# Side-chain swaps in a minibinder against a YgjP-like metallopeptidase

The site posed a mixed chemical problem: a binder had to satisfy the backbone of an exposed strand, cover hydrophobic side chains and accommodate several arginines. The target was a YgjP-like metallopeptidase domain-containing protein from Peptoniphilus, possibly a single domain of it. All structures and outcomes were computational predictions, untested by experiment.

Target sequence: MDIEINKKKIRSLRLRVEDGIIKVSAPRSMTNRVIKEFIKNNEEAIERLKREDERRGRYKNHLFGQKVNFTSEEELEKIYRRELQKVLDEIFPRYEALTGLSAKSYEIRKMKVRWGTCYPQRGDIKINLYLAARPLEQIEAVVLHELVHLKFFHHDKNFINECKKYMENYEEIERELKT

Starting 63-residue binder: MKIKVIKIETDKGYELQVLYDEETGEAYIALIDDDDIDADVELYLDKDGKLVGAKVFLYPRKR

Structure prediction before any mutation:
């Protein structure tokens, strides 16, 4: 994987993976030796970022698993928010009825790392905007996952078994979301 | 061997590291895939230039 180093007037090194490239913004005083040592010492975190970047590339320019055309990223985000809201407004009530677990609220947010988050004490659920790129069954699995978090806090066997009660192939779909 | 690494784990699971080069006396803060925070560091050294402690100040990144 290619490494792009950009030395700037900044105080902190920042590393990300974008479009198949390791991108490093570094202080001007930091040598390439130190930067390469940092990369070597963080192979596991970088590998995680590489897999996340590959997943983004797999569904780049997709809506619900189908390739679509956009004129800009701003237009893409508007389409994602509109269309994802429409399917969440159908999916949430359906799974709430099936599970007997109901969110107080759900909303769409841009997230870097997660597909969703549950705040069980408040009953609030947040769904990642970029989940809109994924096939509908994956979106359903995320909604089910976050709803089950209203009652089960740990990702143990009880949590997984609860999800499987409502989605037979839950574990397969969850693996697809993380690859 | 001459670069000391202090990894700082927050309640939010941020990947923040303090890198200290004992040969040059230079320190750096490194952030992996975090765009939401920034940090400053204050190092505590002994008379031989060895790191004995650090104080890290975290604050929201200005966008």
């Amino acid at each position: 994987m290619d490494i792009e180093i950009n030395k700037k007037k900044i105080r902190s090194l920042r590393l990300r993976v974008e479009d198949g490239i390791i991108k490093v913004s570094a202080p001007r005083s930091m040598t390439n030796r130190v930067i390469k040592e940092f990369i070597k010492n963080n192979e596991e975190a970088i590998e995680r970022l590489k897999r996340e970047d590959e997943r983004r590339g797999r569904y780049k320019n997709h809506l619900f698993g189908q390739k679509v055309n956009f004129t800009s990223e701003e237009e893409l985000e508007k389409i994602y928010r509109r269309e994802l809201q429409k399917v969440l407004d159908e999916i949430f009530p359906r799974y709430e009825a099936l599970t007997g677990l109901s969110a107080k609220s759900y909303e769409i947010r841009k997230m870097k790392v997660r597909w969703g988050t549950c705040y069980p004490q408040r009953g609030d659920i947040k769904i990642n905007l970029y989940l809109a790129a994924r096939p509908l069954e994956q979106i359903e699995a995320v909604v089910l996952h976050e709803l089950v978090h209203l009652k089960f806090f740990h990702h143990d066997k009880n949590f997984i078994n609860e999800c499987k009660k409502y989605m037979e192939n839950y574990e397969e779909i969850e693996r697809e979301l993380k690859t | 061997m001459k670069i000391k690494v202090i990894k700082i784990e927050t309640d939010k699971g941020y990947e923040l590291q303090v890198l200290y080069d004992e040969e040059t006396g230079e320190a750096y803060i490194a952030l992996i895939d975090d765009d939401d925070i920034d940090a400053d560091v204050e190092l505590y050294l002994d008379k031989d230039g060895k790191l004995v402690g650090a104080k890290v100040f975290l604050y929201p990144r200005k966008r």

Initially, binder strand 3 paired with the target strand at Leu13 and Leu15, while strands 2 and 3 covered target Phe38 on a helix. Each trial made swaps in the current lead, the best binder up to that point, beginning with the starting design.

## Trial 1: glutamine 17 to leucine, alanine 30 to phenylalanine

Predicted affinity was far lower than the current lead's. Gln17 on strand 2 had touched target Phe38 and hydrogen-bonded to Asn42; Ala30 on strand 3 had rested against target Leu13 and Phe38. The variant could not be placed reliably. Leucine cannot make that hydrogen bond, and phenylalanine may have crowded the interface.

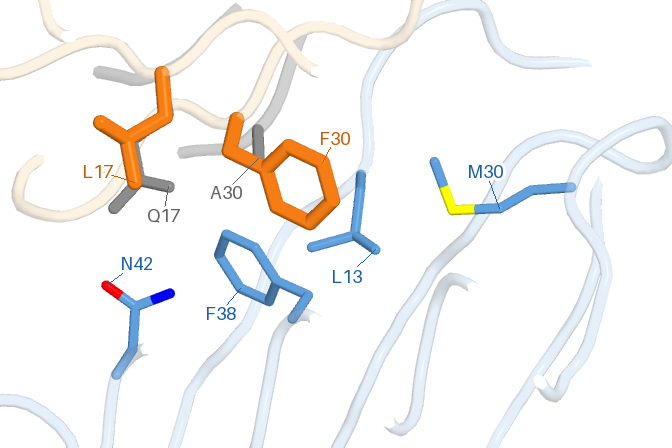
Glutamine 17 to leucine and alanine 30 to phenylalanine, overlaid on the earlier pose near target Leu13, Phe38 and Asn42, with old side chains gray, new ones orange and target residues blue. Throughout, dashed lines are the polar contacts of just the one model drawn; a bond that most other predictions lack is treated as absent in the text.

## Trial 2: leucine 31 to methionine, isoleucine 32 to methionine

These swaps reduced predicted binding. On strand 3, Leu31 had paired with the target backbone and touched Arg14, while Ile32 had contacted target Phe38, Asn42 and Ala45. The new pose was uncertain; flexible methionines perhaps supported this strand less well.

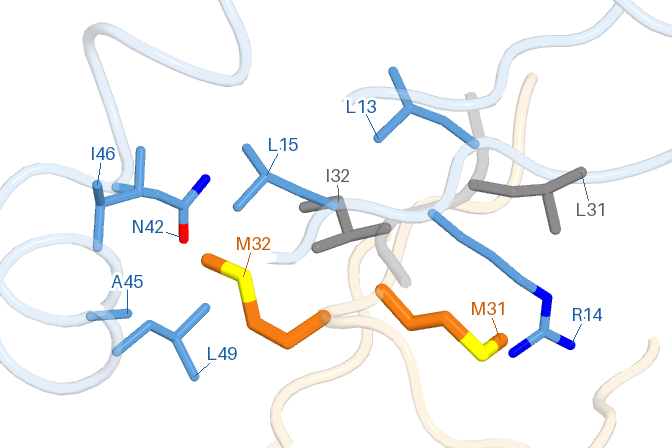
Leucine 31 and isoleucine 32 to methionine, near target Arg14, Leu15 and Asn42.

## Trial 3: glutamine 17 to leucine, aspartate 40 to glutamine

The variant was expected to bind far less tightly, and its position was unresolved. It removed both the Gln17 hydrogen-bonding group and the charge with which Asp40, on strand 4, had paired with target Arg11. Leu17 had now appeared in two large losses, though never alone.

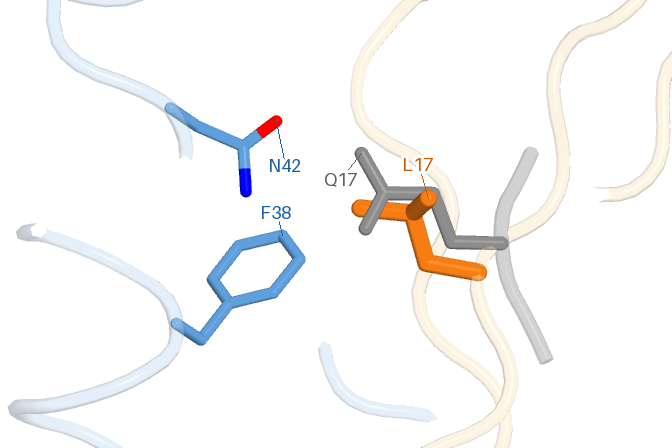
Glutamine 17 to leucine, overlaid on the earlier pose beside target Phe38 and Asn42.

## Trial 4: tyrosine 28 to arginine, aspartate 33 to asparagine

Modelled affinity was much lower, with no dependable pose. Tyr28 on strand 3 had covered target Ser29 and Met30 and hydrogen-bonded to the Ser29 backbone. Loop residue Asp33 had bonded to the target Leu15 backbone, close to the like-charged Glu52. Arginine plausibly made a poor substitute for the ring on this already basic surface.

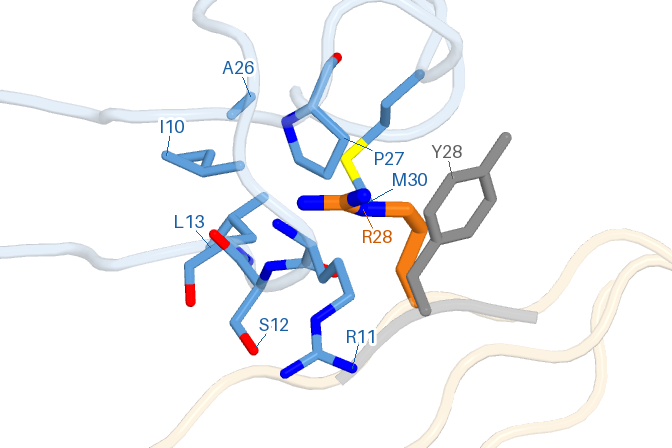
Tyrosine 28 to arginine, overlaid on the earlier pose near target Arg11, Pro27 and Met30.

## Trial 5: leucine 19 to alanine, aspartate 35 to glycine

These swaps sharply weakened predicted binding and left the pose undetermined. Leu19 on strand 2 had leaned on target Phe38, and loop residue Asp35 had formed a salt bridge with target Lys112. Reduced hydrophobic cover, lost charge or a looser loop could each have contributed.

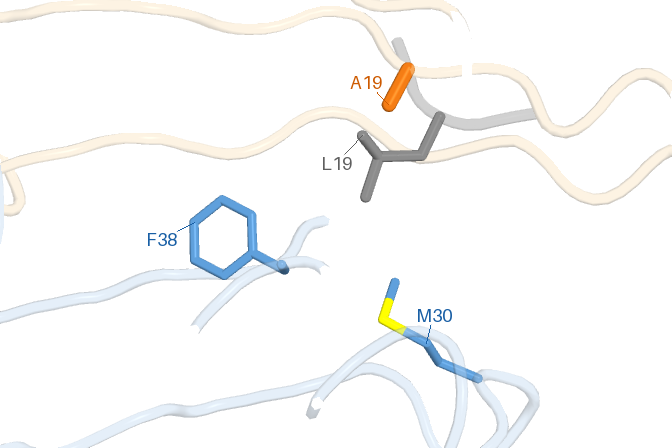
Leucine 19 to alanine, near target Met30 and Phe38.

## Trial 6: tyrosine 28 to phenylalanine, phenylalanine 57 to tyrosine

The variant was expected to bind about as well as the current lead, which was retained. Phe28 lost the hydrogen bond but still covered target Ser29 and Met30 and added Pro27, suggesting that the ring mattered more than the hydroxyl. Position 57 on strand 5 made no persistent target contact in either form.

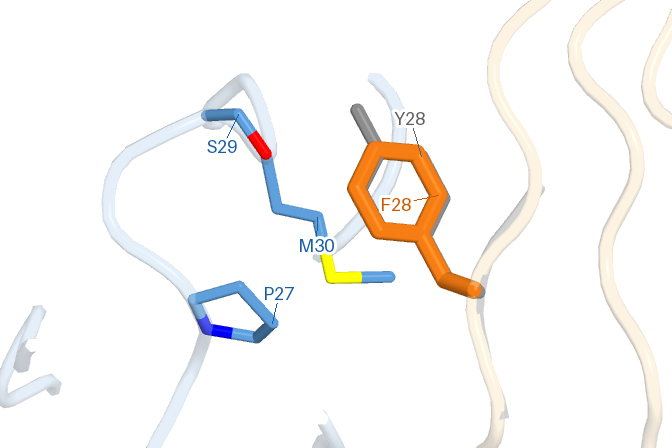
Tyrosine 28 to phenylalanine, beside target Pro27, Ser29 and Met30.

## Trial 7: valine 5 to isoleucine, isoleucine 29 to threonine

Predicted affinity was higher, and the variant became the current lead. On strand 1, Ile5 reached target Asn41, where valine had made no lasting contact. On strand 3, Thr29 kept the backbone pairing with target Leu13 and replaced packing against Ser12 with a hydrogen bond, a plausible match of two hydroxyls. Binder Ile3 also gained contact with target Glu37, and binder Lys7 bonded to the Asn41 backbone. Either swap could have driven the gain.

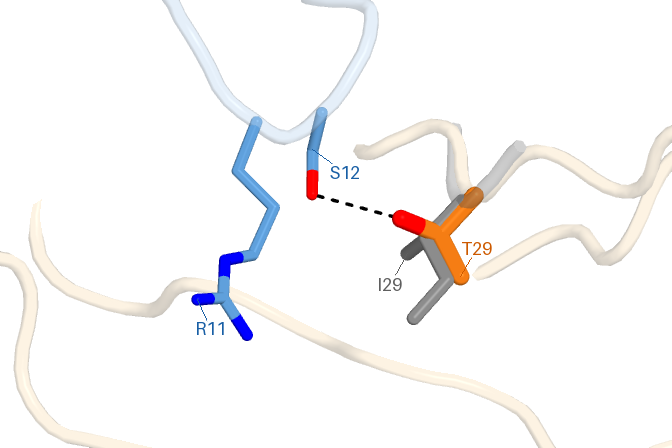
Isoleucine 29 to threonine, beside target Arg11 and Ser12.

## Trial 8: aspartate 21 to serine, alanine 39 to arginine

The swaps greatly reduced modelled binding, and no reliable arrangement emerged. Asp21 on strand 2 had formed a salt bridge with target Arg33, which serine cannot reproduce. Ala39 on strand 4 had bonded through its backbone to target Ser12; arginine there added bulk and positive charge near a basic stretch.

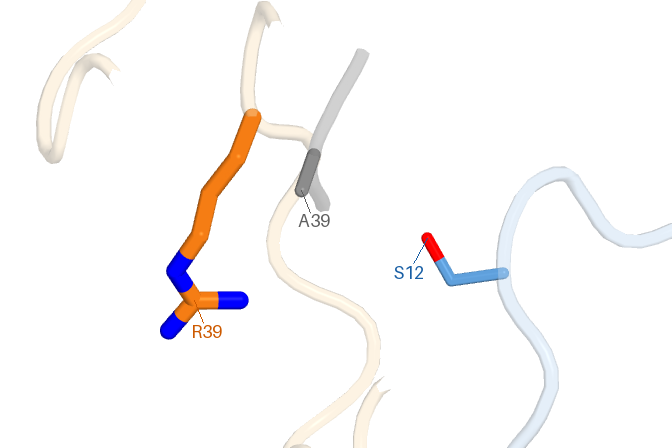
Alanine 39 to arginine, overlaid on the earlier pose beside target Ser12.

## Trial 9: glutamate 23 to lysine, aspartate 33 to asparagine

The variant was predicted to bind as well as the current lead and was not adopted. At loop position 23, a salt bridge with target Arg33 became a like-charge contact. Asn33 kept the backbone bond, shed the repulsion from target Glu52 and touched Val113, while binder Asp36 paired with target Arg114. These effects may have cancelled. Tolerance of Asn33 here pointed toward Arg28 as the liability in trial 4.

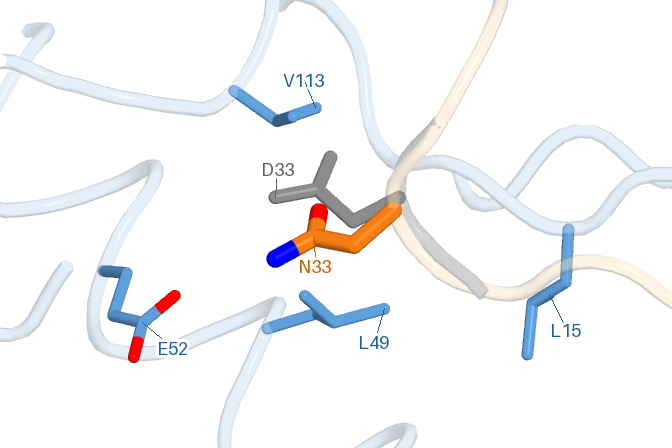
Aspartate 33 to asparagine near target Leu15, Glu52 and Val113, with the old binder overlaid on the new pose.

## Trial 10: leucine 31 to tyrosine, isoleucine 32 to glutamine

Computed affinity was far lower, and the binder's placement was uncertain. Leu31 had supplied backbone pairing, and Ile32 had nestled against target Leu15 and Phe38. A polar amide probably suited that hydrophobic patch poorly, although tyrosine's share could not be separated.

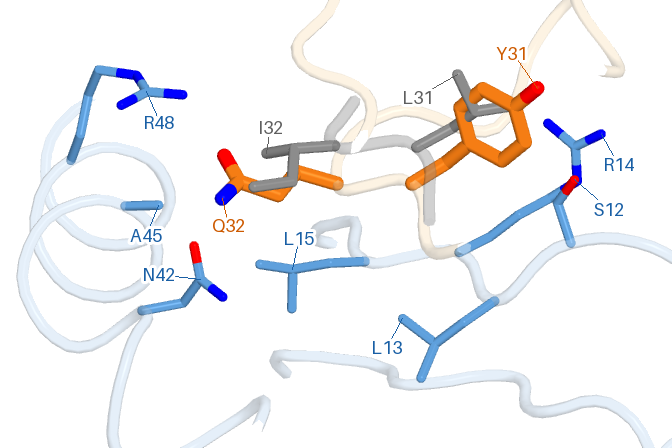
Leucine 31 to tyrosine and isoleucine 32 to glutamine, overlaid on the earlier pose near target Arg14, Leu15 and Asn42.

## Trial 11: lysine 7 to proline, glutamate 26 to lysine

These swaps lowered predicted binding. Pro7 lost the hydrogen bond to the target Asn41 backbone and, lacking an amide hydrogen, may have disturbed strand 1. Position 26 on strand 3 had no stable target contact before or after. A new salt bridge between binder Asp35 and target Arg16 evidently did not compensate.

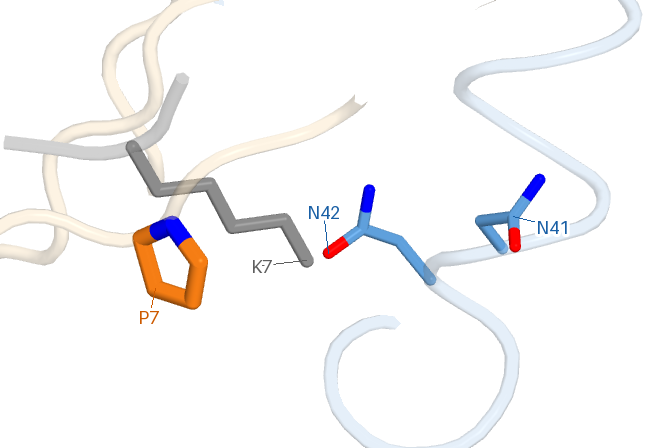
Lysine 7 to proline, near target Asn41 and Asn42.

## Trial 12: lysine 7 to asparagine, aspartate 35 to asparagine

The variant was expected to match the current lead, which stayed in place. Asn7 also lost the bond to target Asn41, so proline's backbone effects seemed a likelier explanation for trial 11. Asn35 hydrogen-bonded to target Arg14, which aspartate had only grazed, while binder Asp34 lost its backbone bond to that arginine.

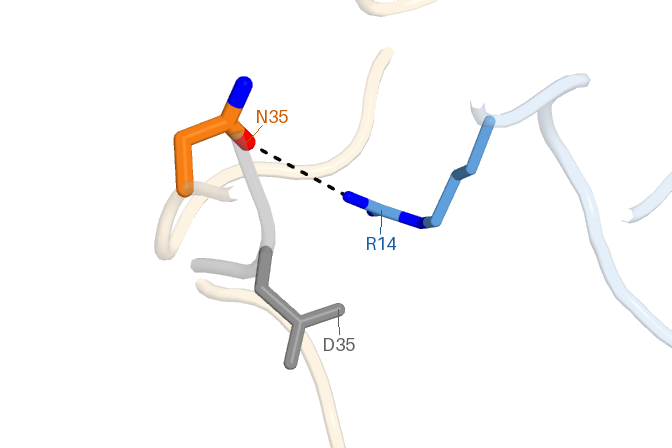
Aspartate 35 to asparagine, beside target Arg14.

## Trial 13: glutamate 15 to isoleucine, aspartate 21 to glutamate

Predicted affinity was much lower, without a trustworthy pose. Glu15 on strand 2 had only brushed target Asn42. Glu21 preserved the charge that had paired with target Arg33, so either side-chain length mattered there or Ile15 caused the loss.

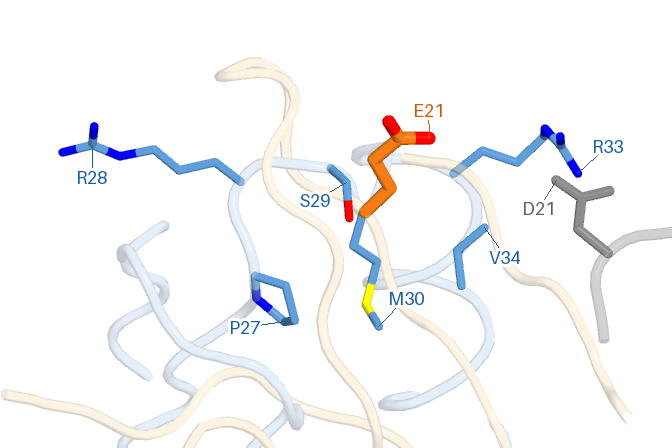
Aspartate 21 to glutamate, overlaid on the earlier pose near target Arg33 and Val34.

## Trial 14: tyrosine 28 to tryptophan, leucine 43 to valine

The swaps improved predicted binding and were carried forward. Tyr28 had contacted target Met30 and Val34 and bonded to the Ser29 backbone. Trp28 spread across Pro27, Ser29, Met30 and Val34, still hydrogen-bonding to Ser29. Position 43 on strand 4 made no sustained target contact in either form, so the broader ring was the likelier contributor.

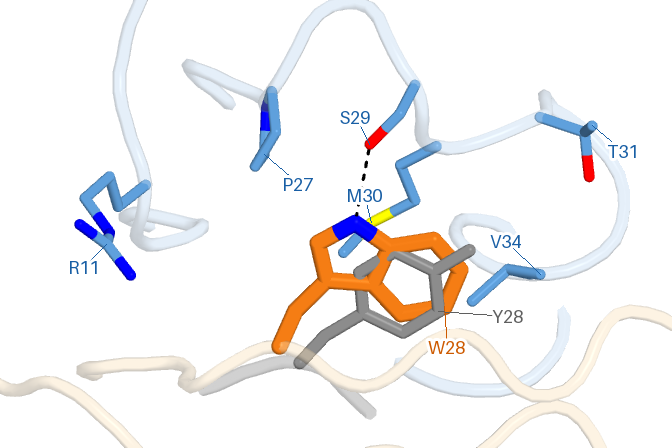
Tyrosine 28 to tryptophan, among target Pro27, Ser29, Met30 and Val34.

## Trial 15: isoleucine 5 to valine, isoleucine 32 to threonine

The variant was expected to bind far less tightly. Val5 lost isoleucine's contacts with target Glu37 and Asn41. Whereas Ile32 had pressed against target Phe38 and Asn42, Thr32 only skimmed its surroundings. Binder Asp33 gained a salt bridge with target Arg48 but lost its backbone pairing, and the Lys7 and Asp21 interactions disappeared. The smaller side chains apparently loosened the whole interface.

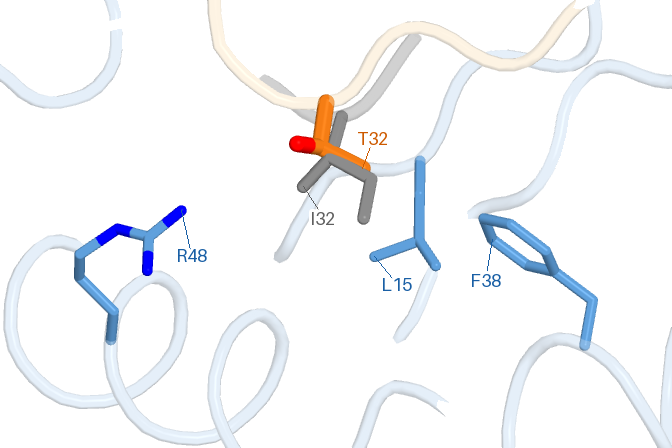
Isoleucine 32 to threonine near target Leu15, Phe38 and Arg48, with the old binder overlaid on the new pose.

## Trial 16: glutamate 26 to lysine, leucine 31 to phenylalanine

Modelled affinity was higher, making this the current lead. Position 26 merely grazed target Ser29 in both forms. Phe31 kept leucine's backbone pairing and contact with target Arg14 and extended to Ser12, which also gained a hydrogen bond from binder Asp38. An aromatic face against arginine plausibly helped. The similar Tyr31 in trial 10 may have been undermined by its hydroxyl or by Gln32.

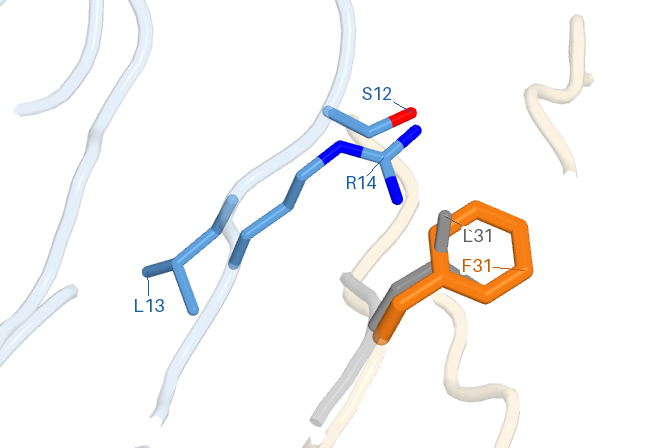
Leucine 31 to phenylalanine beside target Ser12, Leu13 and Arg14, with the old binder overlaid on the new pose.

## Trial 17: aspartate 21 to threonine, arginine 61 to tyrosine

These swaps severely reduced predicted binding and left the pose in doubt. Loop residue Arg61 had lain against the like-charged target Arg14, so tyrosine might have relieved repulsion. Threonine, however, removed the charge that had paired with target Arg33. As in trials 8 and 13, replacing Asp21 accompanied a large loss.

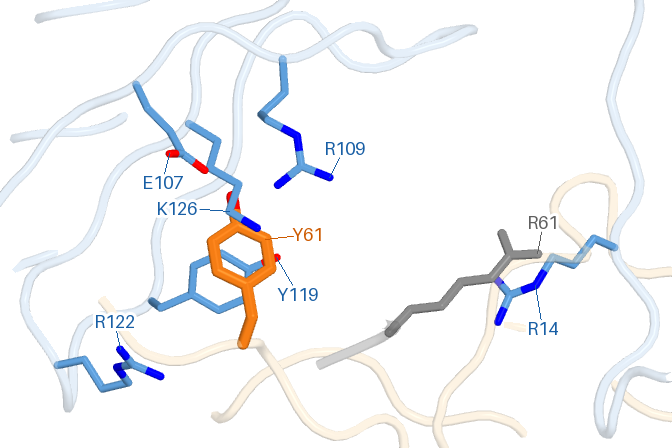
Arginine 61 to tyrosine, overlaid on the earlier pose near target Arg14, Tyr119 and Arg122.

## Trial 18: isoleucine 3 to valine, aspartate 34 to glutamate

The variant was expected to bind more tightly and was adopted. Val3 on strand 1 retained isoleucine's contacts with target Val34 and Glu37. Loop residue Glu34 kept the backbone bond to target Arg14 and added a salt bridge with Arg114, probably through its longer reach. Binder Ile32 traded contact with target Asn42 for Leu15, while binder Ile5 and Gln17 lost some packing.

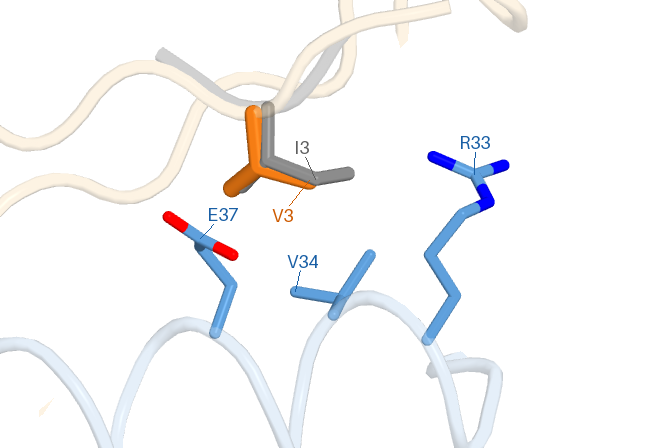
Isoleucine 3 to valine, near target Arg33, Val34 and Glu37.

## The final design

Trial 18 gave the best design overall, with a confidently modelled interface and far stronger predicted binding than the start. It carried Val3, Ile5, Lys26, Trp28, Thr29, Phe31, Glu34 and Val43.

Final sequence: MKVKIIKIETDKGYELQVLYDEETGKAWTAFIDEDDIDADVEVYLDKDGKLVGAKVFLYPRKR

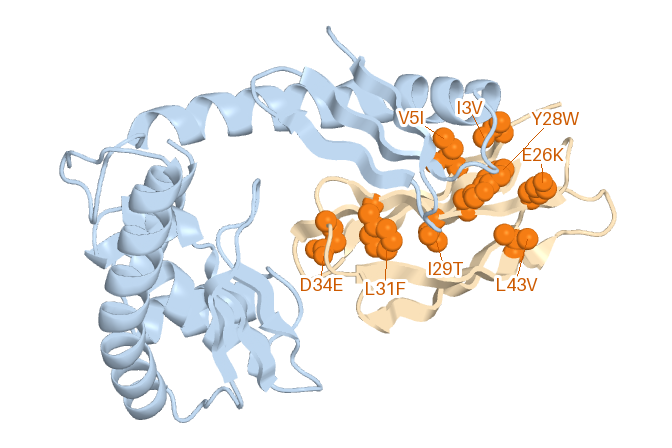
The final complex, with the target pale blue, the binder pale orange and side chains differing from the start as orange spheres.

## What the target asked of a binder

Because swaps came in pairs, preferences at single positions remained inferences. The predictions favored backbone pairing from binder positions 29, 31 and 33 to target Leu13 and Leu15, with threonine at 29 beside target Ser12 and phenylalanine at 31 against Arg14. They favored tryptophan at 28 over the target's Pro27 and Met30 patch, and hydrophobic cover of target Phe38 by binder Leu19, a small Ala30 and Ile32. Binder Ile5 and Gln17 met target Asn41 and Asn42, respectively.

Around this core, the favored design matched acids to arginines: binder Asp21 to target Arg33, Glu34 to Arg114, Asp38 to Arg14 and Asp40 to Arg11. The predictions argued against replacing Asp21 or Ile32, shrinking Leu19, or introducing leucine at 17, proline at 7 or arginine at 28 or 39.